# A nanobody against a Bacteroidota response regulator

The target is a response regulator from Bacteroidota, possibly a single domain of the full protein.

Target sequence: MMKQILLIDDDAIINYLHSHILRSKFPTIPIIVFENGLKALEYLNNNGTFSYLIFLDINMPIMSGWEFLEAVSTENTDLDLQIHLVTSSIDPADKLKAKQYPLVFSYLVKPLRVKDLTHLPHL

The site combines a helical surface, including Ile13, Tyr16, Leu17, His20 and Arg23, with the strand from Ile31 to Phe34 and the loop residue Glu35.

Starting nanobody: EVQLVESGGGLVQPGGSLRLSCAASGRTSSINVDAWFRQAPGQEREFVAGIDLRKGTTLYADSVRGRFTNSRDNSKNTLYLQMNSLRAEDTAVYYCAAHVYRRAYDGGYYHDQDYWGQGTLVTVSS

Predicted complex (target, then binder):
């Protein structure tokens, strides 16, 4: 199955930095950036033929990361999603809330570092 | 085609200051971020600072936060990196970079191309 990486974050510098780091680790996997959750959700609803590795920010305008998570978790879909939350929040309540979503594989503090990628599943 | 030319590198003592410049030409509206990276001998290239060209906000690597300031002069199309309180570990070739996204259907962006300058050497030594 063909794979794609989705970066979902409204911060252009973060998206650039994360693209740089991810491309070095996964040089053959296309990276698509969305600056809000609604655009990413629309993309997935229209383009669901890949295995998706998603790096998702929580605090975004228009559609938050939590709203995005709820939408993809409750829809009846055949999508193959692996979601890693990447956030500035150190609030233990947010980390606990993330555990309620089976699609969420990890909770990471941004910005991503190369060491954060060494524990990701094989793609 | 975007072209980036760094200048302002040189030899400076620990605790000193230096200002790097990055002159840009050929910019298009598809460029969202300008950034500085650096590479010390035997090390991988690392992020130093970035500026969002639409919002004007900045991000700094932890190792330089509080010592370096990233800024831009739009009238000269020039990016600056003011480096204060320099340390031996800041010795590196400093690169200016610009990132270009290509907009896709459904509002996403694909990576299109990164542009890099040739680099300017900064040496911090007694």
């Amino acid at each position: 199955m063909m794979k794609q990486i989705l970066l979902i974050d409204d911060d252009a510098i973060i998206n650039y930095l994360h693209s740089h780091i991810l491309r070095s680790k996964f040089p053959t996997i296309p990276i698509i950036v969305f600056e809000n959750g609604l655009k990413a959700l629309e993309y997935l609803n229209n383009n669901g033929t890949f295995s998706y590795l998603i790096f998702l920010d929580i605090n975004m305008p228009i559609m938050s990361g939590w709203e995005f998570l709820e939408a993809v978790s409750t829809e009846n879909t055949d999508l193959d999603l692996q979601i890693h939350l990447v956030t500035s929040s150190i609030d233990p309540a947010d980390k606990l809330k993330a555990k309620q979503y089976p699609l969420v594989f990890s909770y990471l503090v941004k910005p991503l570092r190369v060491k954060d990628l060494t524990h990701l599943p094989h793609l | 085609e975007v072209q980036l030319v760094e200048s302002g590198g040189g030899l400076v003592q620990p605790g000193g200051s230096l200002r790097l410049s990055c002159a840009a030409s050929g910019r298009t509206s598809s460029i969202n971020v300008d950034a500085w990276f650096r590479q010390a001998p035997g090390q991988e290239r690392e992020f130093v600072a970035g500026i969002d060209l639409r919002k004007g906000t900045t991000l700094y690597a932890d190792s330089v936060r509080g010592r370096f300031t990233n800024s831009r002069d739009n009238s000269k199309n020039t990016l600056y990196l003011q480096m204060n309180s320099l340390r031996a570990e800041d010795t590196a070739v400093y690169y200016c970079a610009a990132h270009v996204y290509r907009r896709a259907y459904d509002g996403g962006y694909y990576h299109d191309q990164d542009y890099w300058g040739q680099g300017t050497l900064v040496t911090v030594s007694s």

Residues are numbered sequentially along each chain, without an antibody numbering scheme. All structures, and all judgments of binding, are computed rather than measured. Each mutant is made from, and compared with, the best design so far, called the incumbent.

## 1. Tyr110→Gly

With Tyr110→Gly in CDR3, the binder likely ranks alongside the incumbent. The tyrosine lies against target Ile32, whereas glycine only grazes target Ile31. Binder Tyr105 takes up contact with Ile32, which may offset the loss. Tyr110 stays.

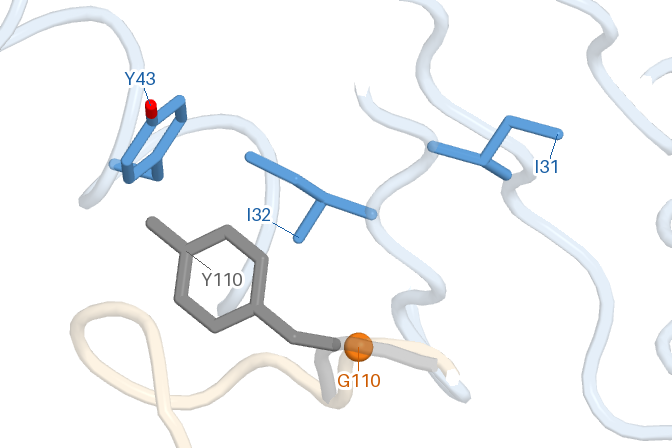
Tyr110→Gly near target Ile31, Ile32 and Tyr43, with the old side chain gray, the new one orange and target residues blue. The close-ups each come from a single predicted structure, whose polar contacts are dashed; only those that persist from model to model count as bonds in the text.

## 2. Tyr101→Phe

If Tyr101→Phe in CDR3 is tested, it should come out level with the incumbent. Removing the hydroxyl costs a hydrogen bond to the backbone of target Tyr16, but the ring still meets target Val33 and now packs against Asn15 and Tyr16. The hydroxyl appears dispensable, though the change is not adopted.

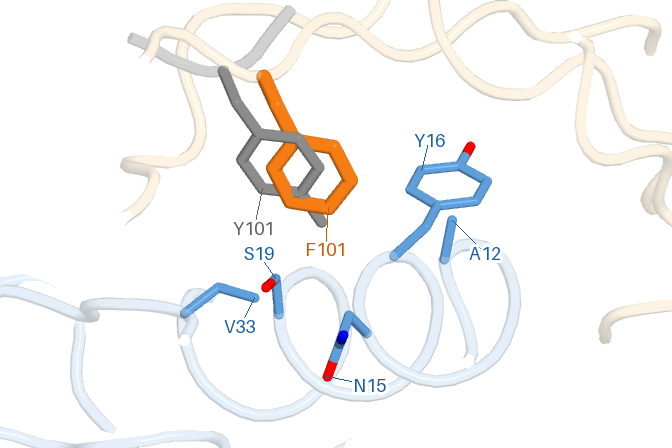
Tyr101→Phe near target Asn15, Tyr16 and Val33.

## 3. Arg54→Tyr

Variant Arg54→Tyr, in CDR2, is predicted to match the incumbent. The salt bridge to target Glu35 disappears, and tyrosine finds no lasting partner. A new bridge between binder Asp114 and target Arg23 may compensate, or the original may be worth little. Arg54 stays.

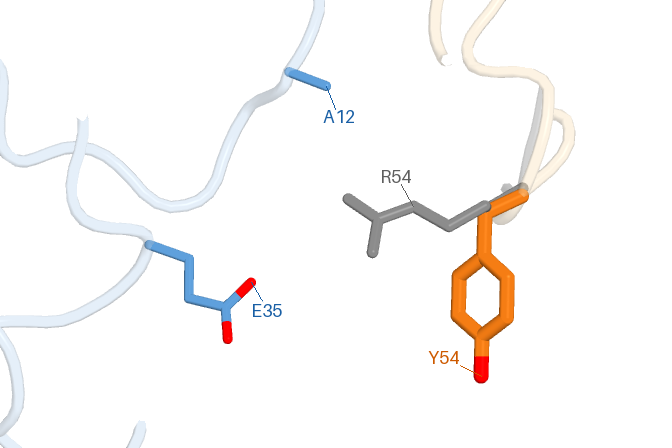
Arg54→Tyr near target Ala12 and Glu35.

## 4. Leu59→Asn

With Leu59→Asn in CDR2, the binder likely ranks below the incumbent. Both residues touch target Ile13, but a polar amide is presumably a poorer partner for that hydrocarbon side chain. Leucine is retained.

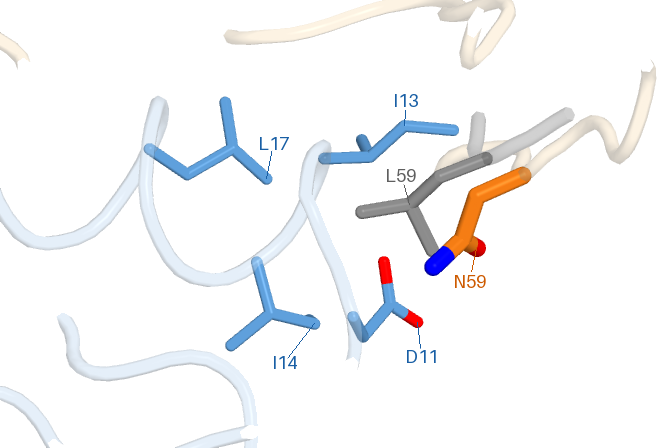
Leu59→Asn near target Ile13, Ile14 and Leu17.

## 5. Asp52→Ile and Gly108→Val

If Asp52→Ile in CDR2 and Gly108→Val in CDR3 are tested together, the mutant should come out far behind the incumbent. Ile52 keeps the aspartate's contact with target Ile13 and adds Tyr16, while Val108 presses on target Phe34, which glycine only brushed.

The pose shifts, however. Despite new contacts with target His20 and Lys25, binder Val33 leaves target Ala12 and Ile13, and binder Phe37 leaves Tyr16. Added bulk may displace the existing fit, but neither substitution can be singled out. Both are discarded.

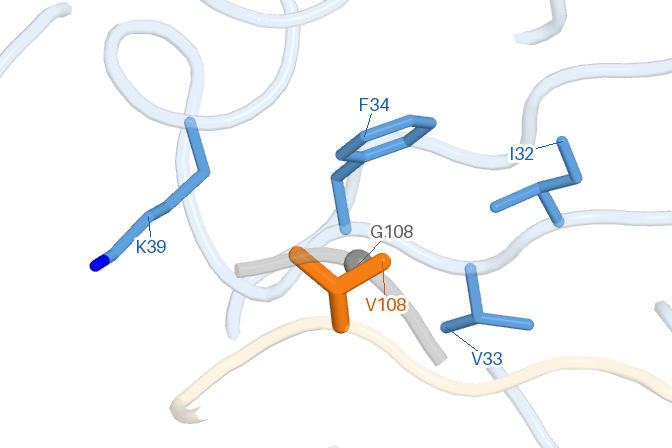
Gly108→Val near target Ile32, Val33 and Phe34.

## 6. Leu59→Phe and His99→Arg

The variant combining Leu59→Phe with His99→Arg in CDR3 is predicted to be a severely compromised binder. The original residues rest on target Ile13 and Tyr16, respectively. The mutant yields no reliable binding arrangement, so contacts cannot explain the result or apportion it. Neither change is kept.

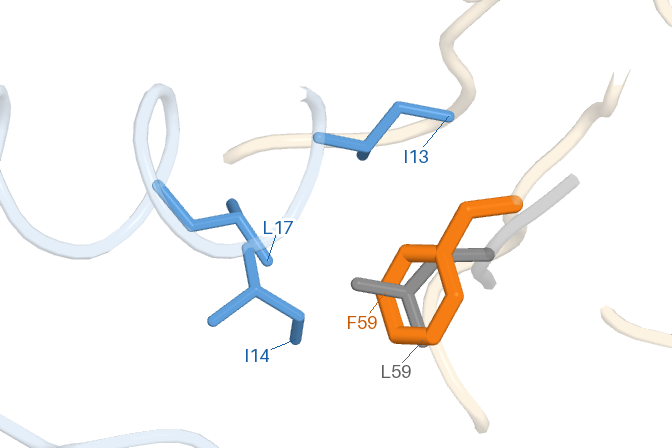
Leu59→Phe near target Ile13, Ile14 and Leu17.

## 7. Tyr101→Met

With Tyr101→Met, the binder likely ranks above the incumbent. Methionine gives up the hydrogen bond to the target Tyr16 backbone but still reaches target Val33. Since phenylalanine brought no predicted gain, a flexible nonpolar chain may fit here more comfortably than either ring. This mutant becomes the incumbent.

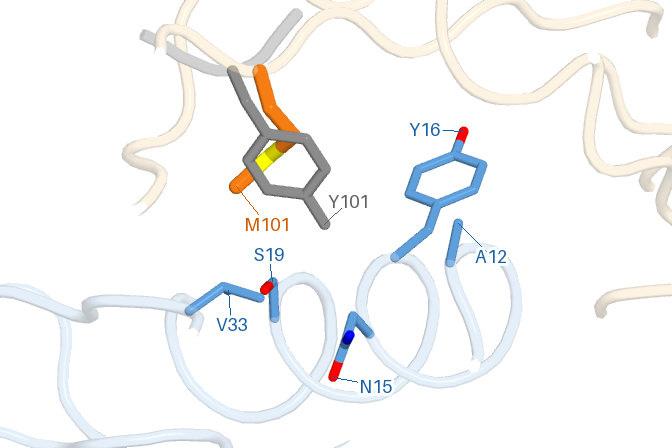
Tyr101→Met near target Asn15, Tyr16 and Val33.

## 8. Arg103→Pro and His111→Gly

If the CDR3 pair Arg103→Pro and His111→Gly is tested, it should come out ahead of the incumbent. Position 103 has no stable target contact before or after. His111 leans on target Arg23, whereas Gly111 uses its backbone to hydrogen-bond with Arg23 and the backbone of target Ile31. Binder Ala35, Phe37 and Tyr109 gain packing on target Tyr16, His20 and Val33, respectively.

Glycine may let the loop approach the strand, and proline may stiffen it, but their contributions are not separated. Both are carried forward.

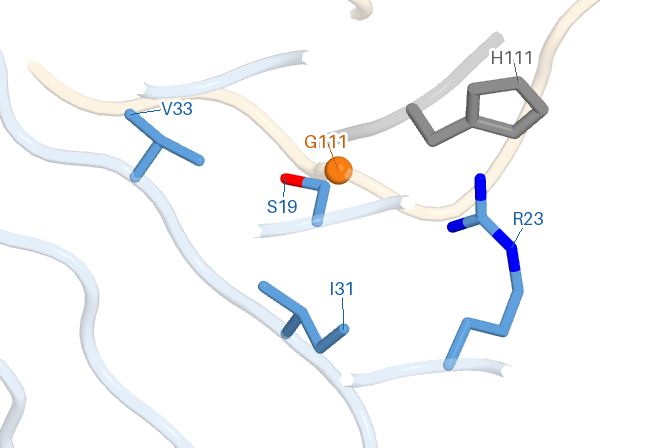
His111→Gly near target Ser19, Arg23, Ile31 and Val33.

## 9. Gly111→Ile

Variant Gly111→Ile is modelled as a compromised binder relative to the incumbent. Isoleucine packs against target Ser19, Arg23, Ile31 and Val33 and keeps the hydrogen bond to Arg23, yet loses the backbone pairing with Ile31. The bridge from binder Asp114 to Arg23 also goes. Close backbone approach seems worth more than the added packing, and glycine stays.

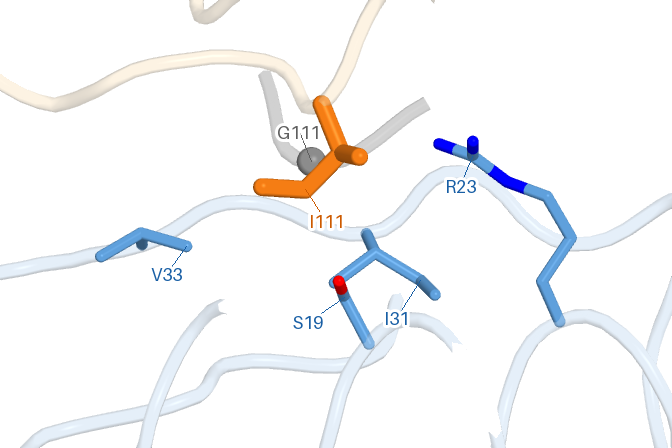
Gly111→Ile near target Ser19, Arg23, Ile31 and Val33.

## 10. Gly108→Ile

With Gly108→Ile, the binder likely ranks below the incumbent. Glycine skims target Val33 and Phe34. Isoleucine packs on Phe34, but binder Phe37 loses target His20. As may be true of valine in mutant 5, a branched side chain appears to disturb the wider fit. Gly108 remains.

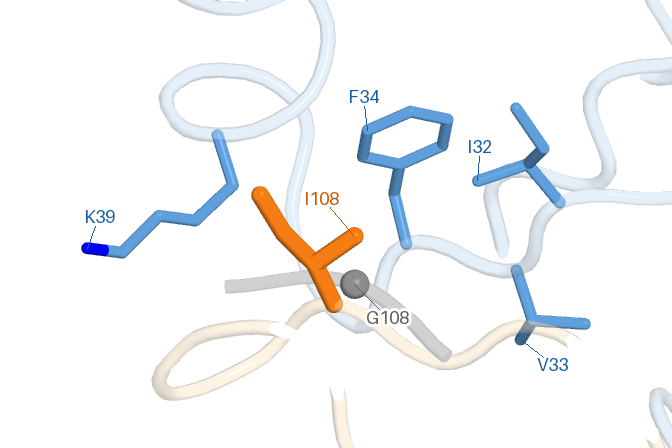
Gly108→Ile near target Ile32, Val33 and Phe34.

## 11. Tyr109→Asn

If Tyr109→Asn in CDR3 is tested, it should come out far behind the incumbent. The backbone hydrogen bond to target Val33 survives, but the ring's packing on Val33 and Glu35 does not. Binder Gly111 also loses target Ile31, and binder Phe37 and Leu59 lose target His20 and Ile14. The tyrosine seems to seat the whole loop, and it is retained.

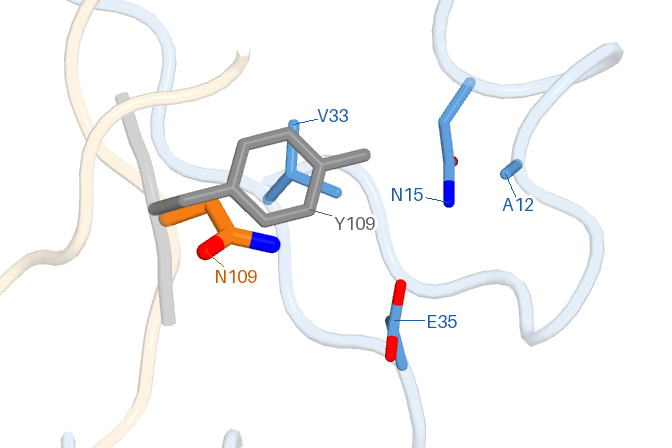
Tyr109→Asn near target Asn15, Val33 and Glu35.

## 12. His99→Leu and Tyr109→Trp

The variant combining His99→Leu and Tyr109→Trp is predicted to bind much more poorly than the incumbent. Leucine, like histidine, contacts target Tyr16. Tryptophan keeps the backbone bond and packing with target Val33 but misses Glu35, and binder Asp114 loses its bridge to target Arg23. These modest changes do not fully explain the drop, and either substitution could be responsible. Both are dropped.

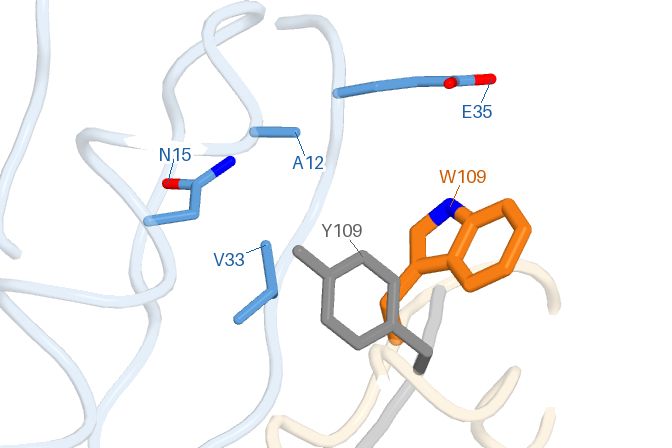
Tyr109→Trp near target Asn15, Val33 and Glu35.

## 13. Arg54→Met

With Arg54→Met, the binder likely ranks alongside the incumbent. The salt bridge to target Glu35 vanishes again, this time with no replacement contact, suggesting that it contributes little. Ion pairs often gain scarcely more than they pay in lost hydration. The incumbent stands.

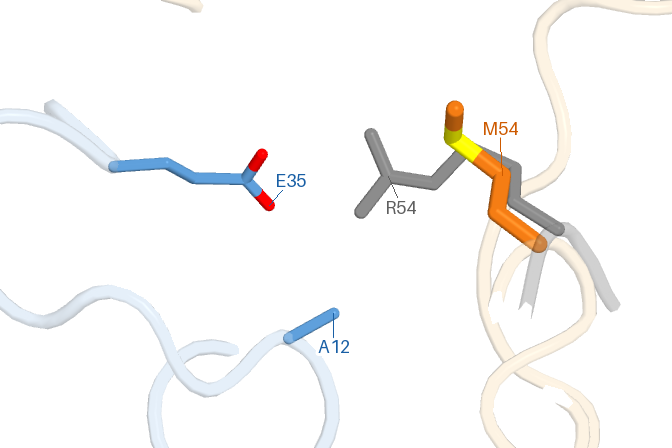
Arg54→Met near target Ala12 and Glu35.

## 14. Leu59→Val

If Leu59→Val is tested, it should come out far behind the incumbent. Leucine spans target Ile13 and Ile14, while the shorter valine reaches only Ile13, and the pose moves. Taken with the asparagine mutant, this suggests that the position needs leucine's reach and shape as well as its nonpolar character. Leucine stays.

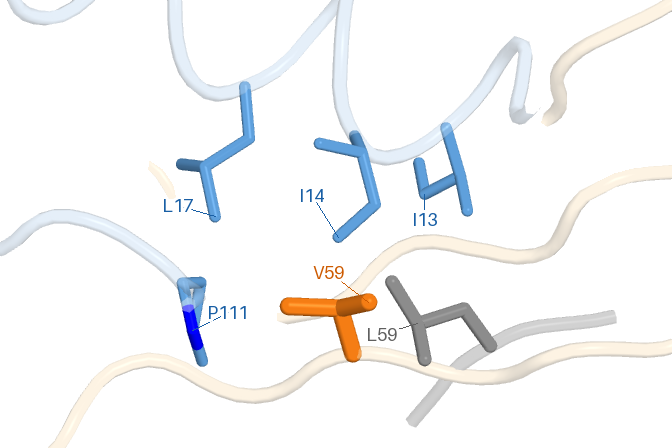
Leu59→Val near target Ile13, Ile14 and Leu17.

## 15. Arg102→Ile

Variant Arg102→Ile, in CDR3, is predicted to be an improved binder. Neither side chain holds a steady target contact, so the effect is probably indirect, perhaps through loop shape. Binder Tyr105 gains a hydrogen bond to target Gln4. The backbone of binder Gly111 switches from target Arg23 to Ser19, and that of binder Asp112 takes over Arg23. This mutant becomes the incumbent.

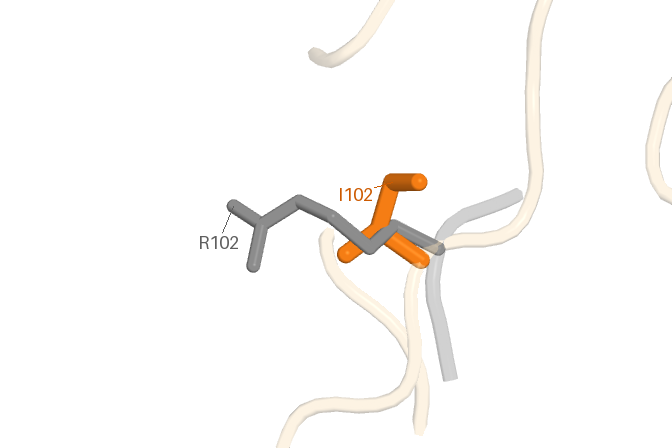
Arg102→Ile, with no target residue close enough to be drawn.

## 16. Gly111→Tyr

With Gly111→Tyr, the binder likely ranks below the incumbent. Tyrosine packs on target Asn15, Tyr16 and Val33 and hydrogen-bonds to Glu35 and, through its backbone, Arg23. It forfeits glycine's bonds to target Ser19 and Ile31, while binder Ala35 and Phe37 lose target Tyr16 and His20. A side chain again seems to hold the loop off the strand, and glycine is kept.

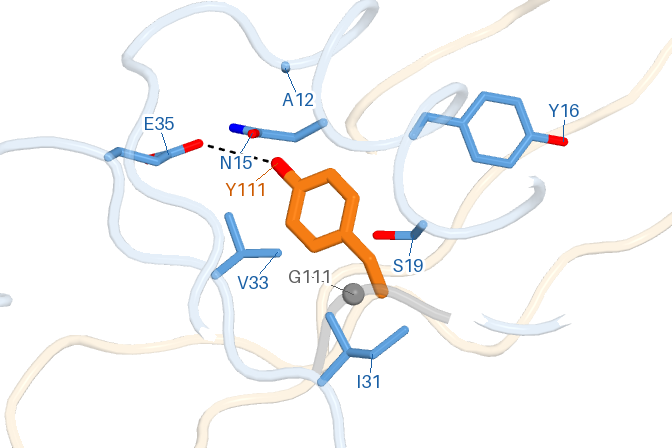
Gly111→Tyr near target Tyr16, Ser19, Ile31, Val33 and Glu35.

## The final design

The best design is mutant 15, carrying Tyr101→Met, Arg102→Ile, Arg103→Pro and His111→Gly. It is predicted to bind far better than the starting nanobody, with a confidently modelled interface.

Final sequence: EVQLVESGGGLVQPGGSLRLSCAASGRTSSINVDAWFRQAPGQEREFVAGIDLRKGTTLYADSVRGRFTNSRDNSKNTLYLQMNSLRAEDTAVYYCAAHVMIPAYDGGYYGDQDYWGQGTLVTVSS

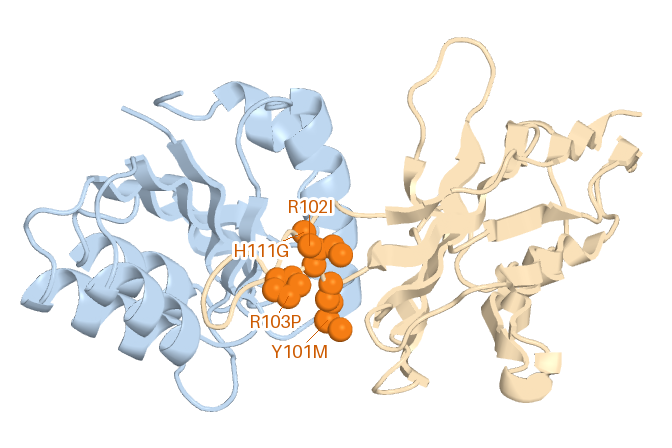
The final complex, with the target pale blue, the binder pale orange and side chains that differ from the start as orange spheres.

## What this target wants from a binder

On the helical surface, the predictions favor close, largely nonpolar packing. Binder Val33, Ala35, Phe37, Phe47, His99 and Trp116 together cover target Ala12, Ile13, Tyr16, Leu17 and His20, although none is varied alone. Binder position 59 prefers leucine, spanning target Ile13 and Ile14, over a polar or shorter residue.

Along the strand, they favor backbone pairing from binder Tyr109 and Gly111 to target Val33 and Ile31, with the tyrosine ring lying against Val33 and Glu35. Within CDR3, methionine is preferred to a ring at 101 and isoleucine to arginine at 102, while Pro103 is supported only together with Gly111. The side chain of binder Tyr110 and the Arg54 salt bridge appear optional.

The changes to avoid are shrinking binder Leu59 or Tyr109 and putting bulky side chains at 108 or 111, where new local contacts come with losses elsewhere and weaker predicted binding.